# Nanobody designs against a Pseudomonadota aldehyde-activating protein

This site on an aldehyde-activating protein from Pseudomonadota mixes charged, polar and aromatic side chains across strands and loops. The chemical problem was to cover that surface without burying polar groups that lacked partners. All structures and outcomes here come from computation, and none was measured.

Target sequence: MRKGSCLCGGVAFELHGPLRPVLACHCHQCRKTSGHYWACTSVPKHKLVLTKQETLSWYTSSPSAQRGFCHRCGASLFWQWHDSDAISVAAGSLDDDSACEFDQHIFSATKGSYYSIPSNEAVRPPEQDIDASN

Starting nanobody: QVQLVESGGGLVQPGGRLRLSCAASGFTFSYAFMQWYRQSPGTERELVAAIMSSGSKTDYGDSVKGRFTISRDNAKTTVYLEMNSLKPEDTATYYCSALTQYLLYWGRGTQVTVSS

A model of the two together, with the target as the first chain:
Amino acid sequence: MRKGSCLCGGVAFELHGPLRPVLACHCHQCRKTSGHYWACTSVPKHKLVLTKQETLSWYTSSPSAQRGFCHRCGASLFWQWHDSDAISVAAGSLDDDSACEFDQHIFSATKGSYYSIPSNEAVRPPEQDIDASN
Amino acid sequence: QVQLVESGGGLVQPGGRLRLSCAASGFTFSYAFMQWYRQSPGTERELVAAIMSSGSKTDYGDSVKGRFTISRDNAKTTVYLEMNSLKPEDTATYYCSALTQYLLYWGRGTQVTVSS
Repeated sequence: MRKGSCLCGGVAFELHGPLRPVLACHCHQCRKTSGHYWACTSVPKHKLVLTKQETLSWYTSSPSAQRGFCHRCGASLFWQWHDSDAISVAAGSLDDDSACEFDQHIFSATKGSYYSIPSNEAVRPPEQDIDASN
Repeated sequence: QVQLVESGGGLVQPGGRLRLSCAASGFTFSYAFMQWYRQSPGTERELVAAIMSSGSKTDYGDSVKGRFTISRDNAKTTVYLEMNSLKPEDTATYYCSALTQYLLYWGRGTQVTVSS
């Protein structure tokens, strides 16, 4: 079990399953909501337990997806596809990230121009991102 | 259409061994985080084993560590569970699971019964 929260503590949660390896998403929405690429892990929905949610808000970011954030401190915490049994969770919101393993960068075609991806980190070919876009 | 098809279950005596297979189709298998879960009647599904998309890291439930081994063959789009030193408490329905970028998929399960 791993604990996490937003910065102010108004949203707190526990993750009870093994963590999907971390993906770094460079899509436009992820960059707008987090200020950089958004690095996330994932678990089945029922393995996420909200222990505090008083400041949790949801934004419908597309016809099929919504993003959970703290309306007090602004932390971008969750992404959820409406029909999915899984939920994506900001890796940086975990109190202990020692169970996190980095996987790869996705949606690199829309990455910011101000940074480079290290050559030793995997990048998913942009044509293979199609099943995950909009 | 995504499919996860488990096979290799059956009846085995205590101390025996089985090899489960999960054939996967309908998604990019080489990117999937693959898992085995099990469930006995009246209990919640519990994690048995998990394997990273590359195969470079594995994880195991405490009750099976040292006895079970998960592996994958990305060319055959198949994940395996080698089960050694089987005990009656390993009796359960075993489910293959794939957690992709956005979606969680489950197989139908295969029954393993450990009994004399």

Numbering runs sequentially along each chain rather than by an antibody scheme, and every edit is in the binder. The starting design, which the model could not place reliably on the target, served as the first lead.

## 1. Q101→G

Q101→G appeared to impair predicted binding. Glycine removed a polar side chain from CDR3, but neither version had a dependable pose, so contacts could not explain the loss.

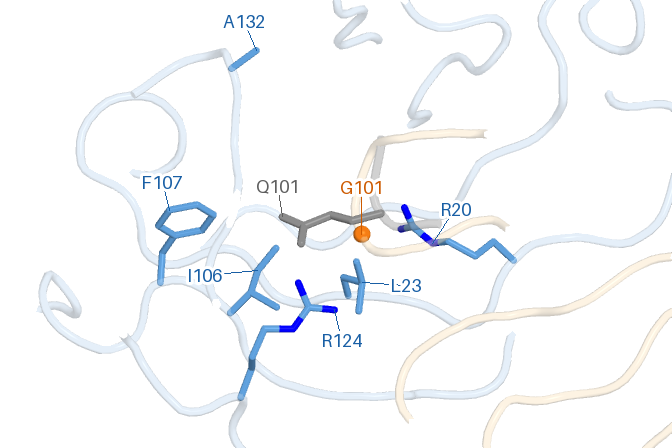
Q101→G with target R20, I106 and R124, showing the old side chain in gray, the new one in orange and target residues in blue. Dashes in these pictures mark polar contacts in a single prediction; the description keeps to bonds found in a majority of the models.

## 2. F33→V + Y102→F

Relative to the current lead, F33→V + Y102→F weakened the modelled association. CDR1 lost a ring and CDR3 a hydroxyl. With the placement still uncertain, neither loss could be singled out.

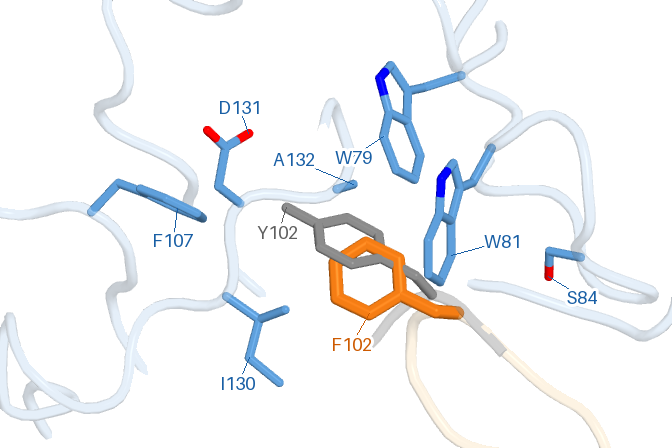
Y102→F with target W79, W81 and I130.

## 3. L104→P

With L104→P, the binder was predicted to bind about as tightly. Proline restricts the backbone, but this CDR3 edit produced no settled pose and was not kept.

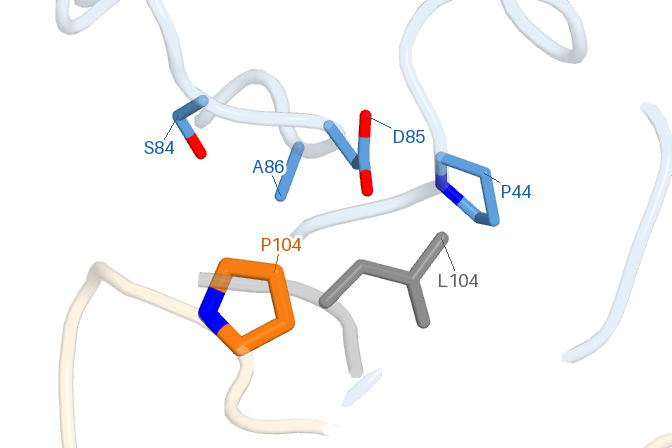
L104→P with target P44, S84, D85 and A86.

## 4. Y31→H + M52→V + S53→R

The Y31→H + M52→V + S53→R variant's predicted affinity decreased. Side chains shrank in CDR1 and CDR2, and CDR2 gained a positive charge. No reliable contacts emerged to suggest a cause.

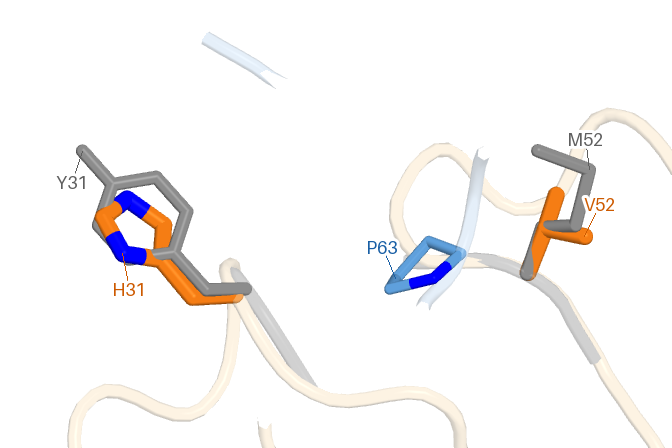
Y31→H + M52→V with target P63, the old binder overlaid on the new pose.

## 5. L103→G

L103→G appeared to reduce binding in the model. It removed a hydrophobic side chain and probably loosened CDR3, though the placement remained too uncertain to interpret.

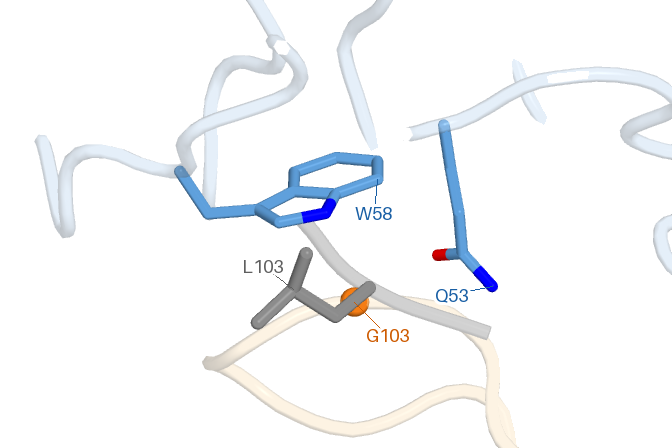
L103→G with target Q53 and W58, the old binder overlaid on the new pose.

## 6. L99→E

Relative to the current lead, L99→E strengthened the predicted association. A credible pose appeared, with this CDR3 glutamate lying against target R20, forming a salt bridge to it and hydrogen bonding to target S42. Pairing opposite charges plausibly helped locate the loop. This design became the lead.

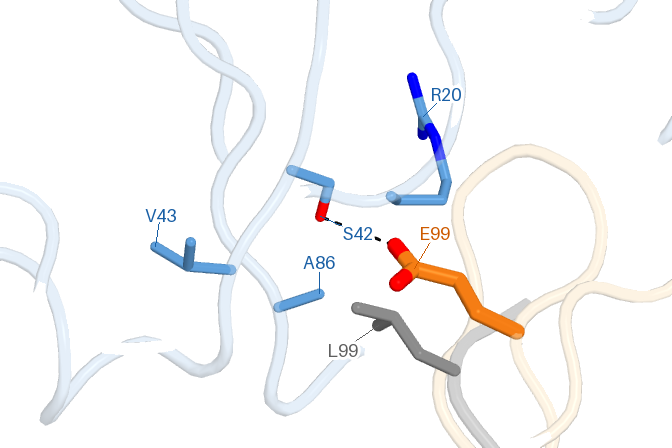
L99→E with target R20, S42, V43 and A86.

## 7. F33→L

With F33→L, the binder was predicted to bind far less tightly. The CDR1 phenylalanine had rested against target R20 and P21, and with leucine the pose became unreliable. Flat rings stack well on arginine and proline, so hydrophobicity alone may not have sufficed.

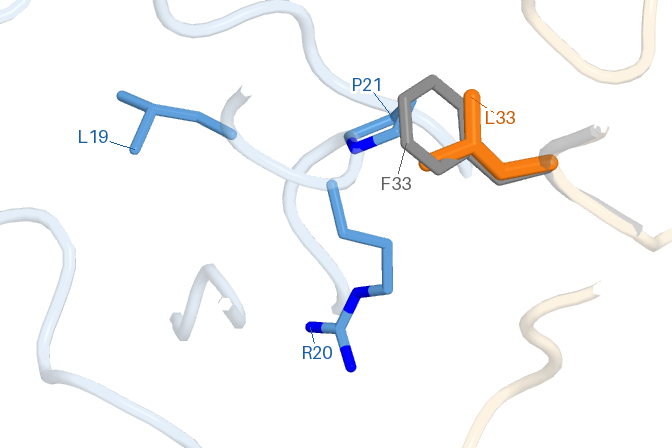
F33→L with target L19, R20 and P21, the variant overlaid on the earlier pose.

## 8. F33→Q

The F33→Q variant's computed affinity fell sharply, and the model could no longer place it. Glutamine offered hydrogen bonding but no ring for target R20 and P21, again suggesting that the aromatic face mattered.

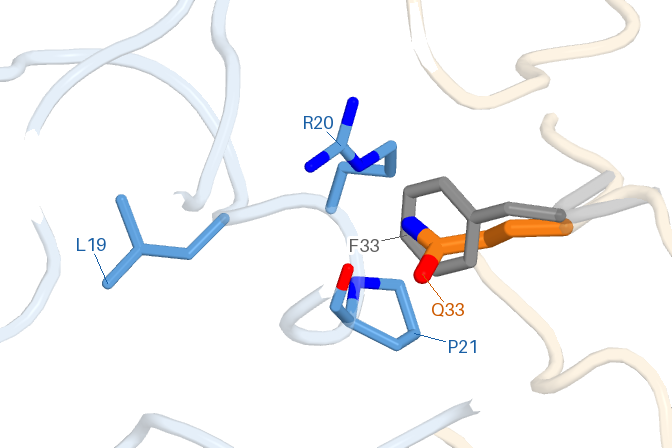
F33→Q with target L19, R20 and P21, the variant overlaid on the earlier pose.

## 9. K57→Y + E99→L

K57→Y + E99→L appeared to have little effect on predicted binding. In CDR2, tyrosine lay against target E101 where lysine had formed a salt bridge. L99 touched target R20 and S42 without glutamate's polar bonds. Because this design differed from the start only by Y57, the tyrosine apparently compensated for losing E99. The current lead stayed.

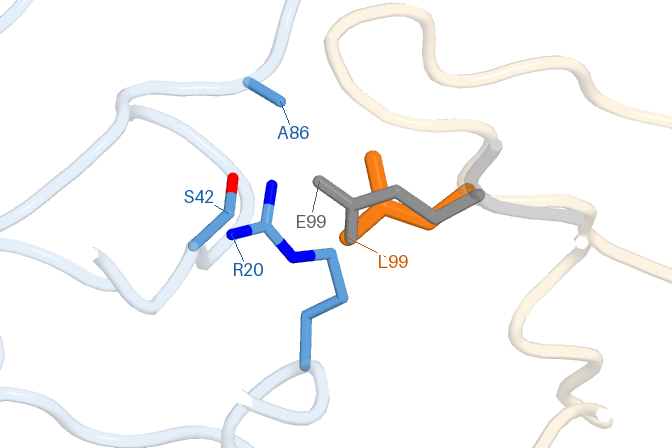
E99→L with target R20, S42 and A86.

## 10. S53→N + L103→K

Relative to the current lead, S53→N + L103→K strengthened the modelled association. In CDR2, serine had only grazed target D103, whereas asparagine hydrogen bonded to it. The binder's K103 kept leucine's contacts with target W81 and S84, left I130, and reached D83, bonding to its backbone. Either new polar contact could have helped, and both edits were carried forward.

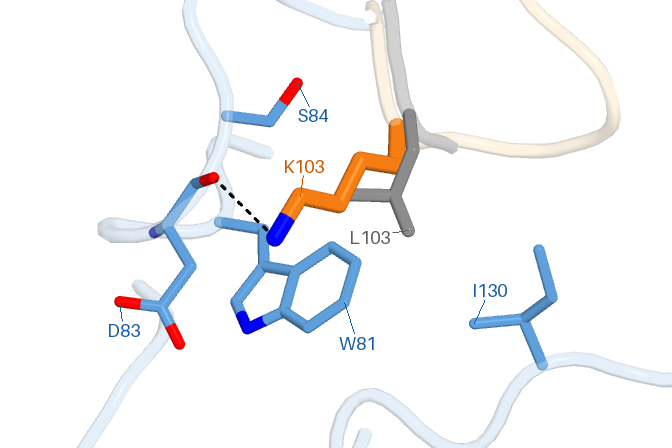
L103→K with target W81, D83, S84 and I130.

## 11. E99→S

With E99→S, the binder was expected to bind less tightly. Serine scarcely reached target R20, and both the salt bridge and the hydrogen bond to target S42 disappeared. The binder's Y102 gained contacts with target I130 and A132, while its Q101 lost D129 and I130. Serine was probably too short to engage the R20 patch.

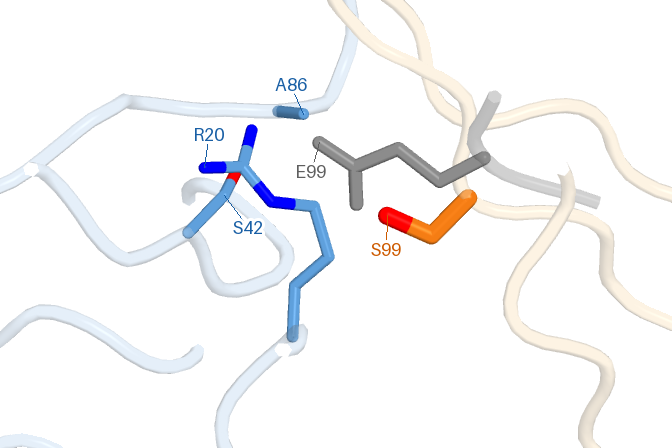
E99→S with target R20, S42 and A86.

## 12. F33→K + Y102→K + K103→L

The F33→K + Y102→K + K103→L variant's predicted affinity dropped steeply, leaving no trustworthy pose. F33 had covered target P18 through P21, Y102 had touched target C40, W79 and I106, and K103 had bonded to the backbone of target D83. Replacing rings with lysines, one near target R20, was a plausible cause, but the edits could not be separated.

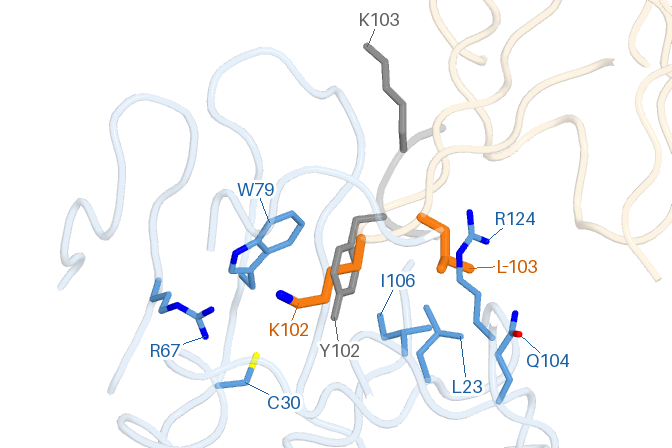
Y102→K + K103→L with target L23, W79, I106 and R124.

## 13. E99→W

E99→W appeared to improve predicted binding. Tryptophan gave up the salt bridge and hydrogen bond but spread across target R20, S42, V43 and A86. Broad packing, perhaps with a cation–π contribution from the arginine, seemed to outweigh charge pairing.

Elsewhere, the binder's T28 met target Q128, its Y31 met P125, and its framework E44 formed a salt bridge with K47, while its F33 withdrew from L19 and R20. This design became the lead.

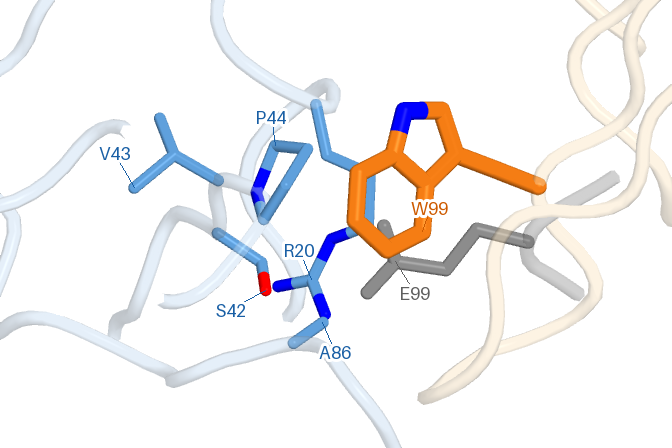
E99→W with target R20, S42, V43, P44 and A86.

## 14. N53→S + W99→L

Relative to the current lead, N53→S + W99→L greatly weakened the computed association, and the pose became uncertain. The edits removed the amide that had bonded to target D103 and the indole that had spanned target R20 to A86. Earlier results at position 99 made the smaller leucine a likely contributor, though it was not tested alone here.

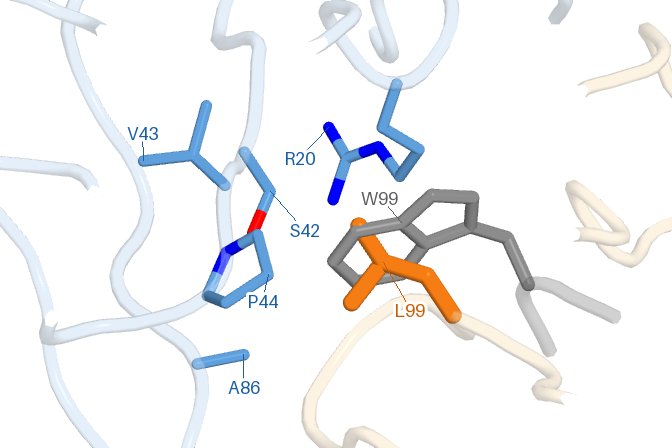
W99→L with target R20, S42, V43, P44 and A86.

## 15. T28→M + N53→S + K103→L

With T28→M + N53→S + K103→L, the binder was predicted to bind more tightly. In CDR1, methionine stayed against target Q128 without threonine's hydrogen bond. S53 still bonded to target D103, which pointed further toward W99→L as the cause of the previous loss.

L103 exchanged target D83 for I130 while keeping W81 and S84, a fitting setting for a hydrophobic side chain. The binder's Y102 also gained a hydrogen bond to the backbone of target I130. No edit could be credited alone, and all were carried forward.

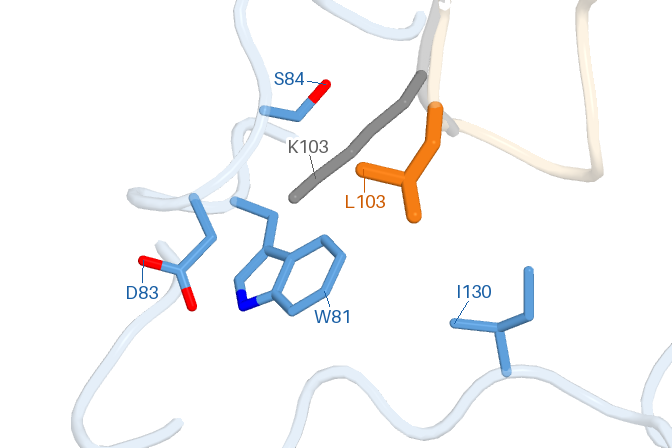
K103→L with target W81, D83, S84 and I130.

## 16. F33→S + L103→N

The F33→S + L103→N variant's predicted affinity decreased. Serine still touched target P21, though with less surface to offer. Asparagine bonded to the backbone of target D85 but abandoned W81, S84 and I130. The binder's M28 and E44 also lost their contacts with target Q128 and K47. Reduced packing at either edited position could have been responsible.

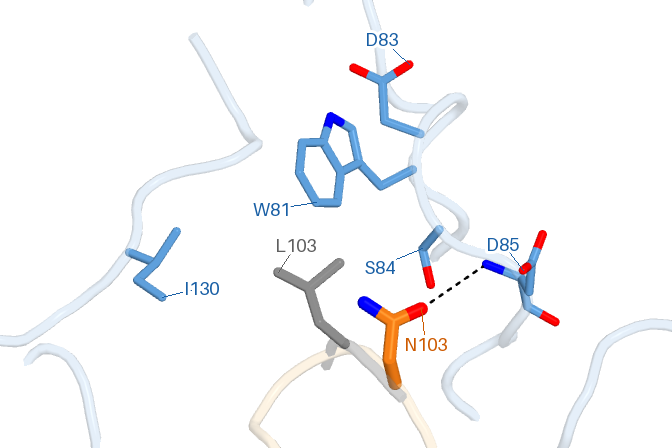
L103→N with target W81, S84, D85 and I130.

## 17. W99→Y + Y102→H

W99→Y + Y102→H appeared to impair binding in the model. Y99 kept target R20, S42 and A86 but missed V43. H102 retained target W79, reached I106 and bonded to S88 and D131, but lost tyrosine's contacts with W81, S84, I130 and A132. The binder's Q101 also lost target D129 and I130. The smaller rings seemed to fit less well, though their effects were not separated.

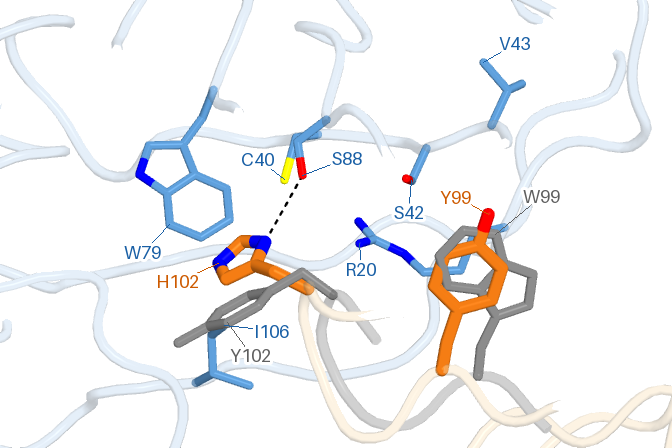
W99→Y + Y102→H with target R20, S42, V43, W79 and S88.

## The best design and what the target favors

Design 15 was the best overall, with a confidently modelled interface and far better predicted binding than the start. Positions 53 and 103 had returned to their original residues, leaving T28→M + L99→W as the net change.

Final nanobody: QVQLVESGGGLVQPGGRLRLSCAASGFMFSYAFMQWYRQSPGTERELVAAIMSSGSKTDYGDSVKGRFTISRDNAKTTVYLEMNSLKPEDTATYYCSAWTQYLLYWGRGTQVTVSS

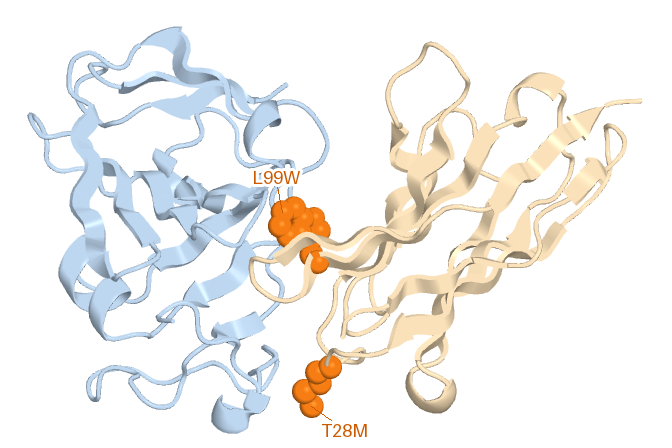
The final complex, with the target in pale blue, the binder in pale orange and side chains that differ from the start as orange spheres.

The predictions favored an interface centered on CDR3. Position 99 did best with tryptophan across target R20, S42, V43 and A86, with glutamate a weaker alternative. Q101 bonded to target R124 and the I130 backbone. Tyrosine suited position 102, against target W79, W81, I130 and A132. Position 103 accepted leucine or lysine, both long enough to lie against target W81, and L104 covered target P44.

Around this core, the predictions favored phenylalanine at 33 against target P21 and a small hydrogen-bonding residue at 53 for target D103. The binder's Y31 met target Q104, R124 and P125, and its M28 met Q128. Its E44 and K57 paired with target K47 and E101, although none of these supporting positions was edited alone.

The predictions argued against non-aromatic residues at 33, serine at 99, and glycine at 101 or 103. Every design that replaced Y102 also fared worse, though always alongside other edits. Overall, the model favored broad side-chain packing at the center, with polar partners around it.